# Side-chain replacements in a minibinder against a DUF3224 protein

The target was a DUF3224 domain-containing protein from Terriglobus roseus, or possibly one domain of it. Its binding site lay mainly on β-strands rich in hydrophobic residues, with adjoining loops.

Target sequence: MLLFRMTAFLMLALPIHAFSQSVVSASETAKPGFERTAKMHATGTFQVSVKPAEASEIGKAAGLGRMTIDKVWSGGIEGTSKGEMTTSAVGSAMAYVALETMNVKIDGKSGTFVFSHKATMDSTDPKTGVMDIAVLPNTGTGELKGIEGSLQITIDKSGHSYDFTYTLPAK

Starting binder, 72 residues: MDYDKLSSKQNRAFAFAMSGFAQFGSDKEKIKKAFDEVVEKYKDDKLEEALKEFFEDMSDDDLEAYIKFMGI

Predicted structure:
């Protein structure tokens, strides 16, 4: 989605004739989801169980691993989630992907949506580690229809905490 | 190289490492104890070697990076 400020910038710089063309162009690029809330933050903790699972025969043949995910969420997100993970480790190159279905209430709004996870790291230099956890677009249901966002996780000796940055369609 | 065998053992070590970090966070002692129990249970020298690579010479910065990477 283009930033609203970029659309306003174009409108301010153009004469009336070019303004009409810019407005049409900006309208076309700012279609669905234009009216969204400001970024909101849901924070809290979760308990997680990540368990190895038997990969499919084709997954084993491809050298891939499989894990399952179960979480119980507390705080700004309340509810449960379940997911599956595919892992790969080839030499020092490590990666996983996962899909996790959320069944939750967030700041009083109930529904479901899917997180997608992607992480990679070179084990000879762990500082190369990256992790991206985001709402898979268009997966929101109920009061969470249209939800978009990303998740940051912090882990310390007391457990897992999170900061979920999200937006919803404005009414 | 036997791609299937190598990847399977590395993925198994990866899975046990992830389970340990998910369960114990940054508690190195509990994670190491859990790895020792897995090694004893399966009695697999290649699994033991792979799990030791996650701990051997791991700095506090490396541990933090692993925890973030495995923080699912």
């Amino acid at each position: 989605m283009l930033l609203f400020r970029m659309t306003a910038f174009l409108m301010l710089a153009l004469p009336i004739h070019a303004f009409s063309q810019s407005v049409v162009s900006a309208s076309e690029t700012a279609k669905p989801g234009f009216e969204r809330t400001a970024k909101m933050h849901a924070t809290g903790t979760f308990q997680v169980s990540v368990k190895p699972a038997e990969a499919s025969e084709i997954g084993k043949a491809a050298g891939l691993g499989r894990m399952t995910i179960d979480k119980v969420w507390s705080g700004g997100i309340e509810g449960t989630s379940k997911g599956e993970m595919t892992t790969s480790a080839v030499g020092s190159a490590m990666a996983y992907v996962a899909l996790e279905t959320m069944n939750v209430k967030i700041d009083g709004k109930s529904g479901t949506f899917v997180f997608s996870h992607k992480a990679t790291m070179d084990s000879t230099d762990p500082k190369t580690g990256v992790m991206d956890i985001a709402v898979l677009p268009n997966t929101g249901t109920g009061e969470l229809k249209g939800i978009e966002g990303s998740l940051q996780i912090t882990i310390d000796k007391s457990g897992h905490s999170y900061d979920f940055t999200y937006t919803l369609p404005a009414k | 190289m036997d791609y299937d065998k190598l990847s399977s053992k590395q993925n198994r070590a990866f899975a046990f490492a992830m389970s340990g970090f998910a369960q114990f966070g940054s508690d190195k002692e509990k994670i190491k104890k859990a790895f020792d129990e897995v090694v004893e249970k399966y009695k697999d020298d290649k699994l033991e070697e792979a799990l030791k690579e996650f701990f051997e010479d791991m700095s506090d910065d490396d541990l933090e990076a692993y925890i973030k990477f495995m923080g699912i």

The binder met this site chiefly through helix 1, helix 4 and its C-terminal tail. Each mutant was made from the best design so far, the current lead, and compared with it. All structures and outcomes were computed by a prediction model, not measured, and may not reflect real binding.

## F to D at position 69

Binder F69, in helix 4, lay against target M94, Y96, A119, T120 and M121, and its backbone hydrogen-bonded to Y96. With aspartate there, predicted affinity was compromised. The mutant could not be placed reliably, probably because a short, charged side chain could neither fill this largely nonpolar patch nor stay hydrated in it.

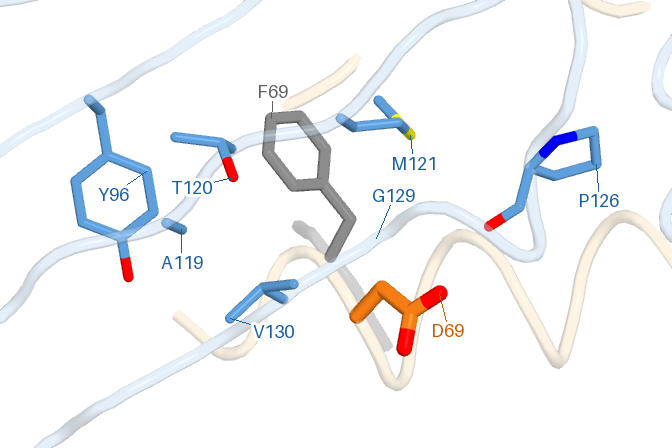
F to D at position 69 near target Y96, A119, T120 and M121, with the old side chain gray, the new one orange and target residues blue. These views use one predicted model apiece and draw its polar contacts as dashes; the description keeps to bonds found in a majority of the models.

## D to W at position 4

Binder D4, in the N-terminal loop, had no steady target contact. When it became tryptophan, the modelled outcome was essentially no change in binding. W4 reached target V90, but binder S7 lost target G63 and binder Q10 lost its hydrogen bond to target G91. Gain and losses may have cancelled.

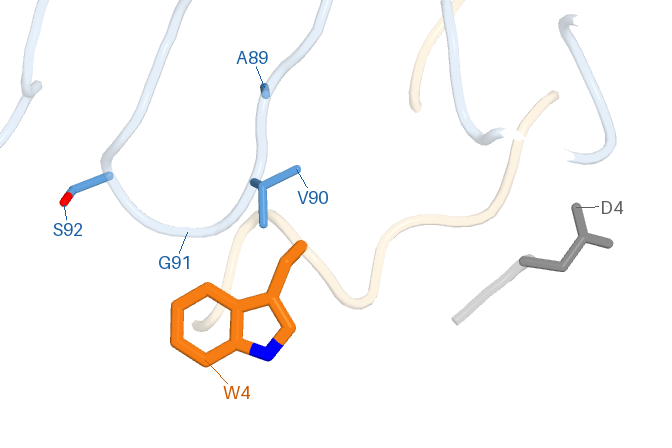
D to W at position 4 near target A89, V90, G91 and S92, with the old binder laid onto the new pose.

## D to Q at position 62

Binder D62, in helix 4, touched target P126 and formed a salt bridge with K127. Predicted affinity following its replacement by glutamine was about the same. Q62 kept P126 but lost the salt bridge, and the pose shifted, exchanging several contacts near the binder's N-terminus. The salt bridge appeared dispensable.

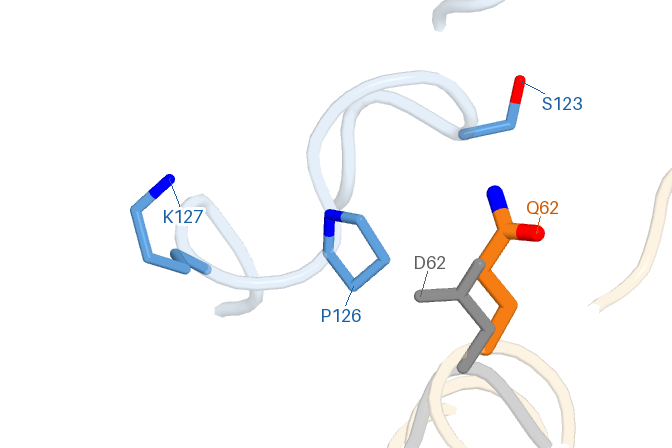
D to Q at position 62 near target S123, P126 and K127.

## G to I at position 25 and M to E at position 70

Binder G25, in a loop, grazed target I155 and D156, while binder M70, in helix 4, grazed target M94 and Y96. In the model, the double mutant bound less strongly than the current lead. No dependable pose emerged. Isoleucine may have strained the loop, or glutamate may have been ill-suited to its nonpolar neighbors.

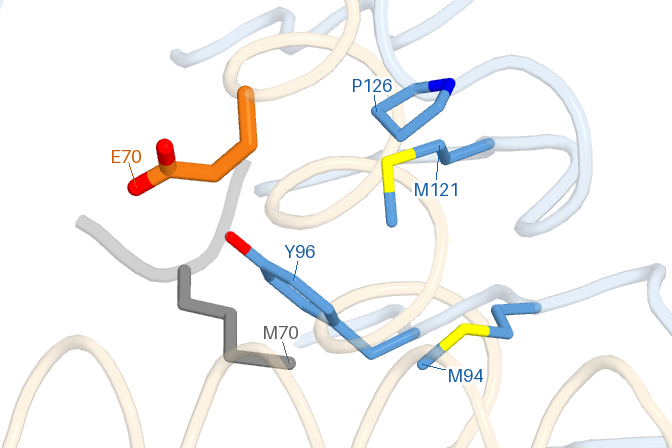
M to E at position 70 near target M94, Y96 and M121, with the mutant laid onto the earlier design's pose.

## Q to M at position 10 and A to Y at position 22

In helix 1, binder Q10 touched target A89 and hydrogen-bonded to the G91 backbone, and binder A22 rested on target V50. This mutant was expected to bind less avidly than the current lead. Its placement was uncertain. Tyrosine may have been too large for position 22, although the loss of the glutamine's polar group could also have contributed.

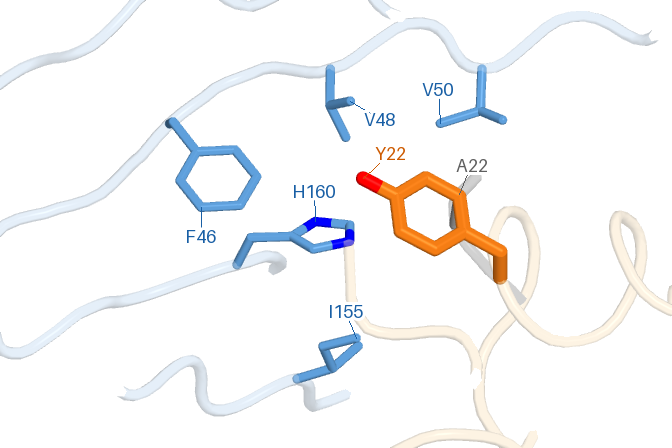
A to Y at position 22 near target V48, V50 and H160.

## Q to L at position 10 and S to Y at position 19

Binder Q10, next to target A89 and G91, was replaced along with binder S19, which hydrogen-bonded to the backbone of target V50. Predicted affinity was essentially unaltered. Both new side chains only brushed those partners, and in a shifted pose the backbone of binder A22 gained a hydrogen bond to target H160. Neither original hydrogen bond seemed essential.

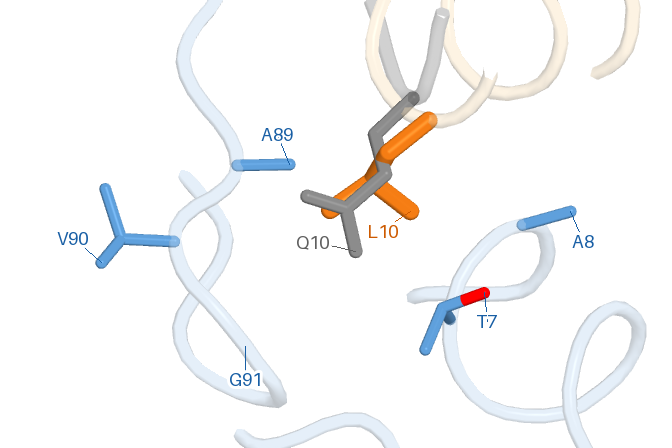
Q to L at position 10 near target A89, V90 and G91.

## G to V at position 71 and I to N at position 72

In the tail, binder G71 lightly touched target Y96, M131, I153 and I155. Binder I72 nestled among target V50, I69, M85, Y96 and H117, with a backbone hydrogen bond to target K71. The modelled result of replacing both was a decline in binding, with no trustworthy pose. Asparagine was plausibly too polar for this pocket, and valine may have crowded its neighbors.

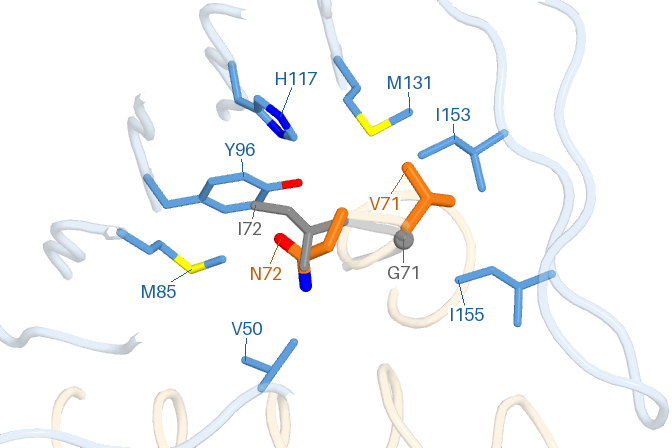
G to V at position 71 and I to N at position 72 near target M85, Y96, H117, I153 and I155.

## S to N at position 7 and F to E at position 16

Binder S7, in the N-terminal loop, touched target G63, whereas binder F16, in helix 1, had no steady partner. Predicted affinity turned out higher, and this mutant became the current lead.

N7 made no steady contact, and E16 lay against target P52. The pose shifted: binder Y3 met target G91 and S92 and hydrogen-bonded to S123, while binder Q10 and N11 lost their hydrogen bonds to the target. The new seating may explain the gain, but neither replacement was tested alone.

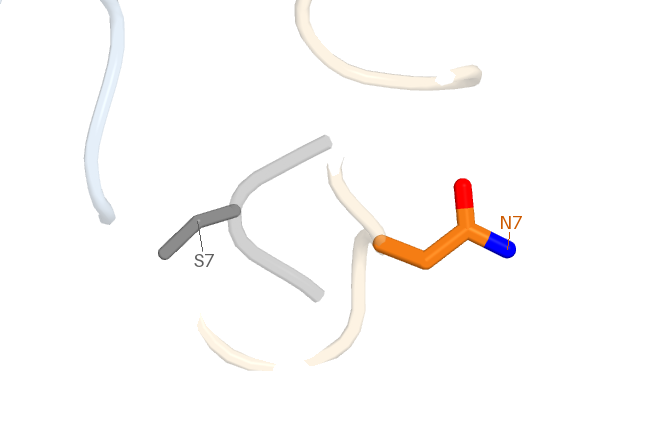
S to N at position 7, with the old binder laid onto the new pose and no target residue close enough to be drawn.

## A to Y at position 22 and F to E at position 69

Binder A22 now skimmed target V48, V50 and H160, and binder F69 still occupied the patch around target Y96 and M121. The mutant was computed to bind far less strongly than the current lead and had no reliable pose. Charge at position 69 and bulk at position 22 were both plausible causes, echoing earlier mutants.

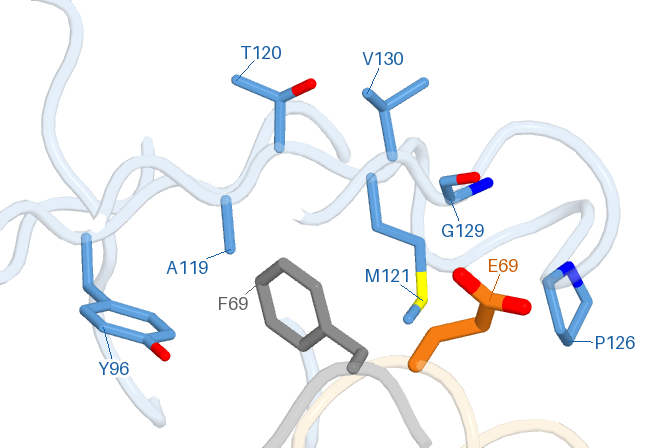
F to E at position 69 near target Y96, A119, T120 and M121.

## G to V at position 71 and I to V at position 72

Binder G71 lay loosely beside target Y96, M131, I133, I153 and I155. Binder I72 contacted target I69, M85 and Y96 and hydrogen-bonded through its backbone to target K71. The double valine mutant was predicted to bind less avidly than the current lead.

V71 engaged target M131, I153 and I155, and V72 kept the isoleucine's partners, so the contacts did not explain the decline. Branching at position 71 may have strained the tail, or the shorter V72 may have underfilled its pocket.

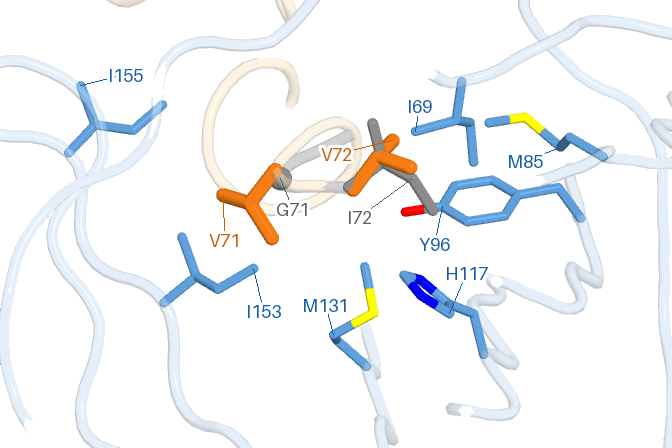
G to V at position 71 and I to V at position 72 near target I69, M85, Y96, M131, I153 and I155.

## A to K at position 22

Binder A22, in marginal contact with target V48, V50 and H160, was replaced on its own. Predicted affinity was severely compromised, and no credible pose was found. Together with the tyrosine mutants, this suggested that the position had little room, with lysine's charge a possible further penalty.

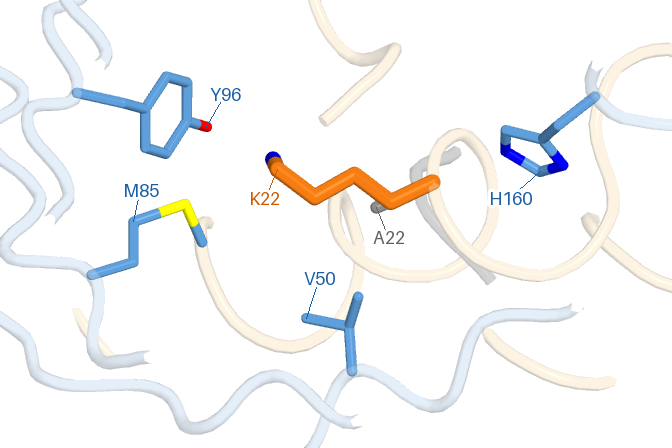
A to K at position 22 near target V50, M85, Y96 and H160.

## S to Q at position 19

Binder S19 rested against target M67 in the current lead. Changing it to glutamine brought no appreciable change in modelled binding. Q19 kept that contact, while binder Y3 lost its hydrogen bond to target S123. The position seemed to tolerate larger side chains without benefiting from them.

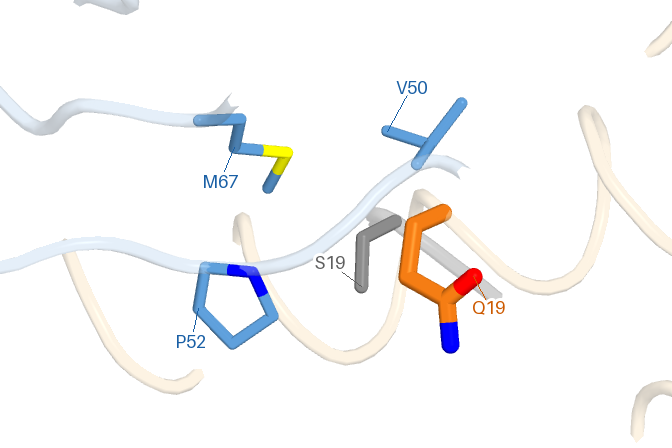
S to Q at position 19 near target V50, P52 and M67.

## E to K at position 16 and A to G at position 65

Binder E16 touched target P52, and binder A65, in helix 4, touched target P126. Computed affinity following these replacements was lower, and the pose was unresolved. Glycine removed a contacting methyl group and may have loosened the helix, but the charge reversal could equally have been responsible.

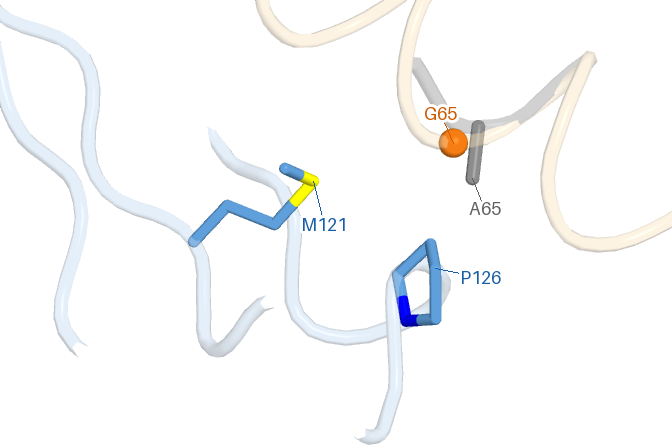
A to G at position 65 near target M121 and P126.

## G to A at position 71

Binder G71 made only glancing contact with target Y96, M131, I133, I153 and I155. The alanine mutant was modelled to bind more strongly than the current lead and took its place. A71 settled against target I153 and I155. A single methyl group probably filled a small hydrophobic gap without the crowding that valine may have caused.

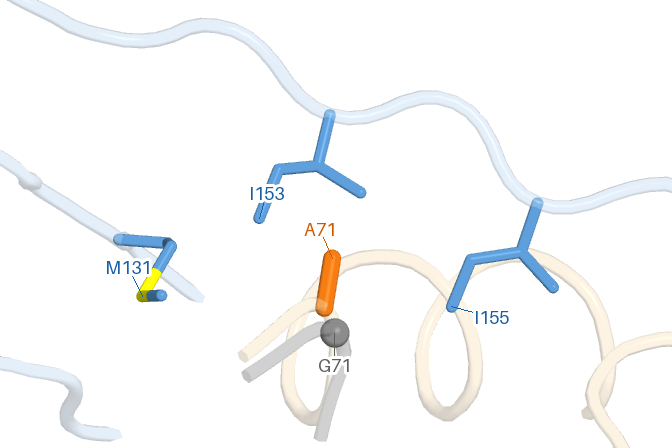
G to A at position 71 near target M131, I153 and I155.

## A to M at position 15 and D to E at position 61

Binder A15, in helix 1, scarcely reached target M67 and T87, and binder D61, in helix 4, had no steady partner. This mutant was predicted to bind far more avidly and became the current lead.

M15 extended across target T87, A89 and M94, whereas E61 made no steady contact. The contacts pointed to a long, flexible side chain filling vacant space, but the replacements were not separated, and an indirect effect of E61 remained possible.

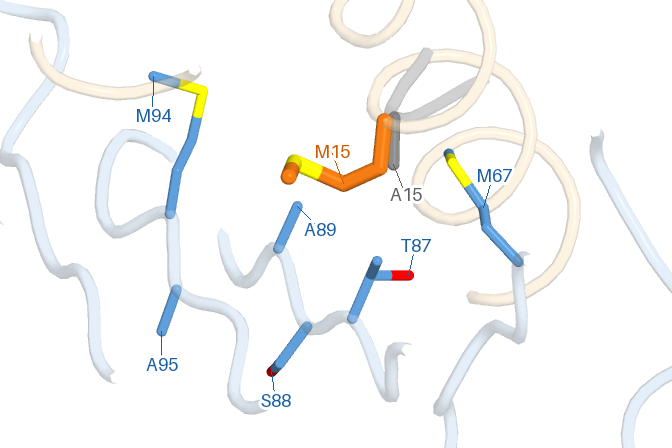
A to M at position 15 near target M67, T87, A89 and M94.

## M to A at position 18 and A to H at position 34

Binder M18, in helix 1, lay against target M94, while binder A34, in helix 2, had no steady contact. Predicted affinity was compromised. A18 hardly reached M94, H34 found no steady partner, and binder R12 lost its contact with target K60. Reduced nonpolar packing was a likely cause, though histidine might also have disturbed the binder's fold.

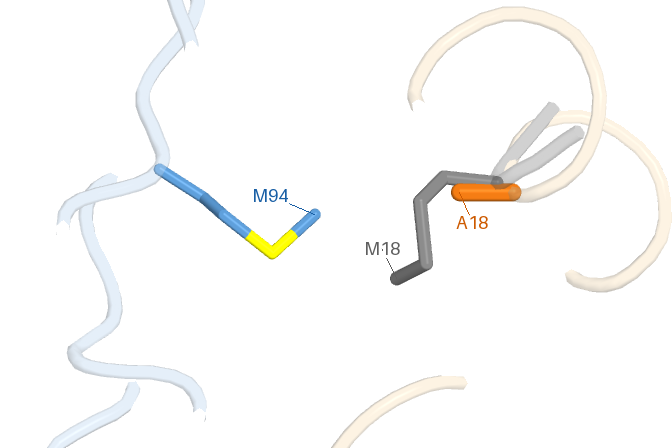
M to A at position 18 beside target M94.

## F to L at position 14 and M to F at position 15

In helix 1, binder F14 only grazed target M94, and binder M15 spanned target T87, A89 and M94. The computed outcome of replacing both was a decline in binding.

L14 engaged target M94, and F15 contacted target T87, S88, M94 and Y96 but not A89. Binder R12 again lost target K60. The contacts offered no clear explanation, although a rigid ring may have fitted less comfortably than methionine.

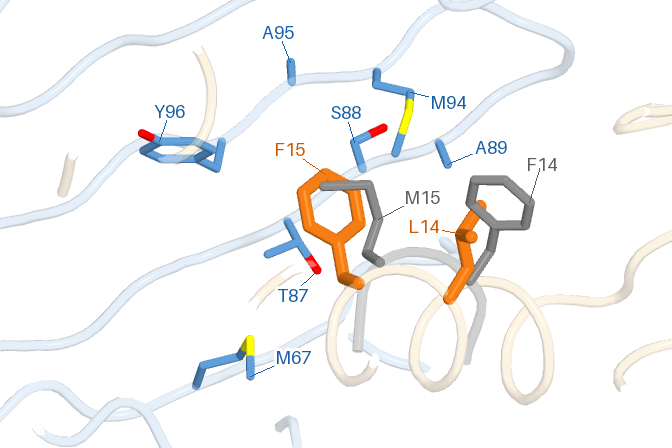
F to L at position 14 and M to F at position 15 near target T87, S88, M94 and Y96.

## The resulting design

The best design carried five replacements: S to N at position 7, A to M at position 15, F to E at position 16, D to E at position 61 and G to A at position 71. It was predicted to bind far better than the starting binder, with a confidently modelled interface.

Final sequence: MDYDKLNSKQNRAFMEAMSGFAQFGSDKEKIKKAFDEVVEKYKDDKLEEALKEFFEDMSDEDLEAYIKFMAI

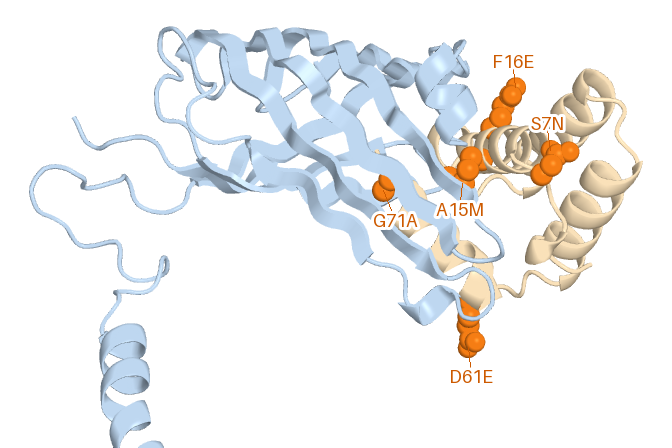
The whole final complex, with the target pale blue, the binder pale orange and side chains that differ from the start as orange spheres.

## What the predictions favor

The predictions favored nonpolar side chains sized to the target's strand surface. Binder F69 covered the patch from target M94 and Y96 to M121, and binder I72 filled the pocket of target I69, M85, Y96 and H117. Both also made backbone hydrogen bonds. Flexible methionines at binder positions 15 and 18 converged on target M94, and alanine suited positions 22 and 71, near target H160 and I153 respectively. The best design also kept binder A65 and Y66 against target P126 and binder E16 against target P52.

The clearest replacements to avoid, each tested alone, were aspartate at binder position 69 and lysine at position 22. Paired replacements also cautioned against tyrosine at 22, valine at 71, a polar or shorter residue at 72, and trimming 18 or 65. Binder positions 4, 10, 19 and 62 tolerated some change without predicted gain, which suggested that peripheral polar contacts mattered less than a close hydrophobic fit.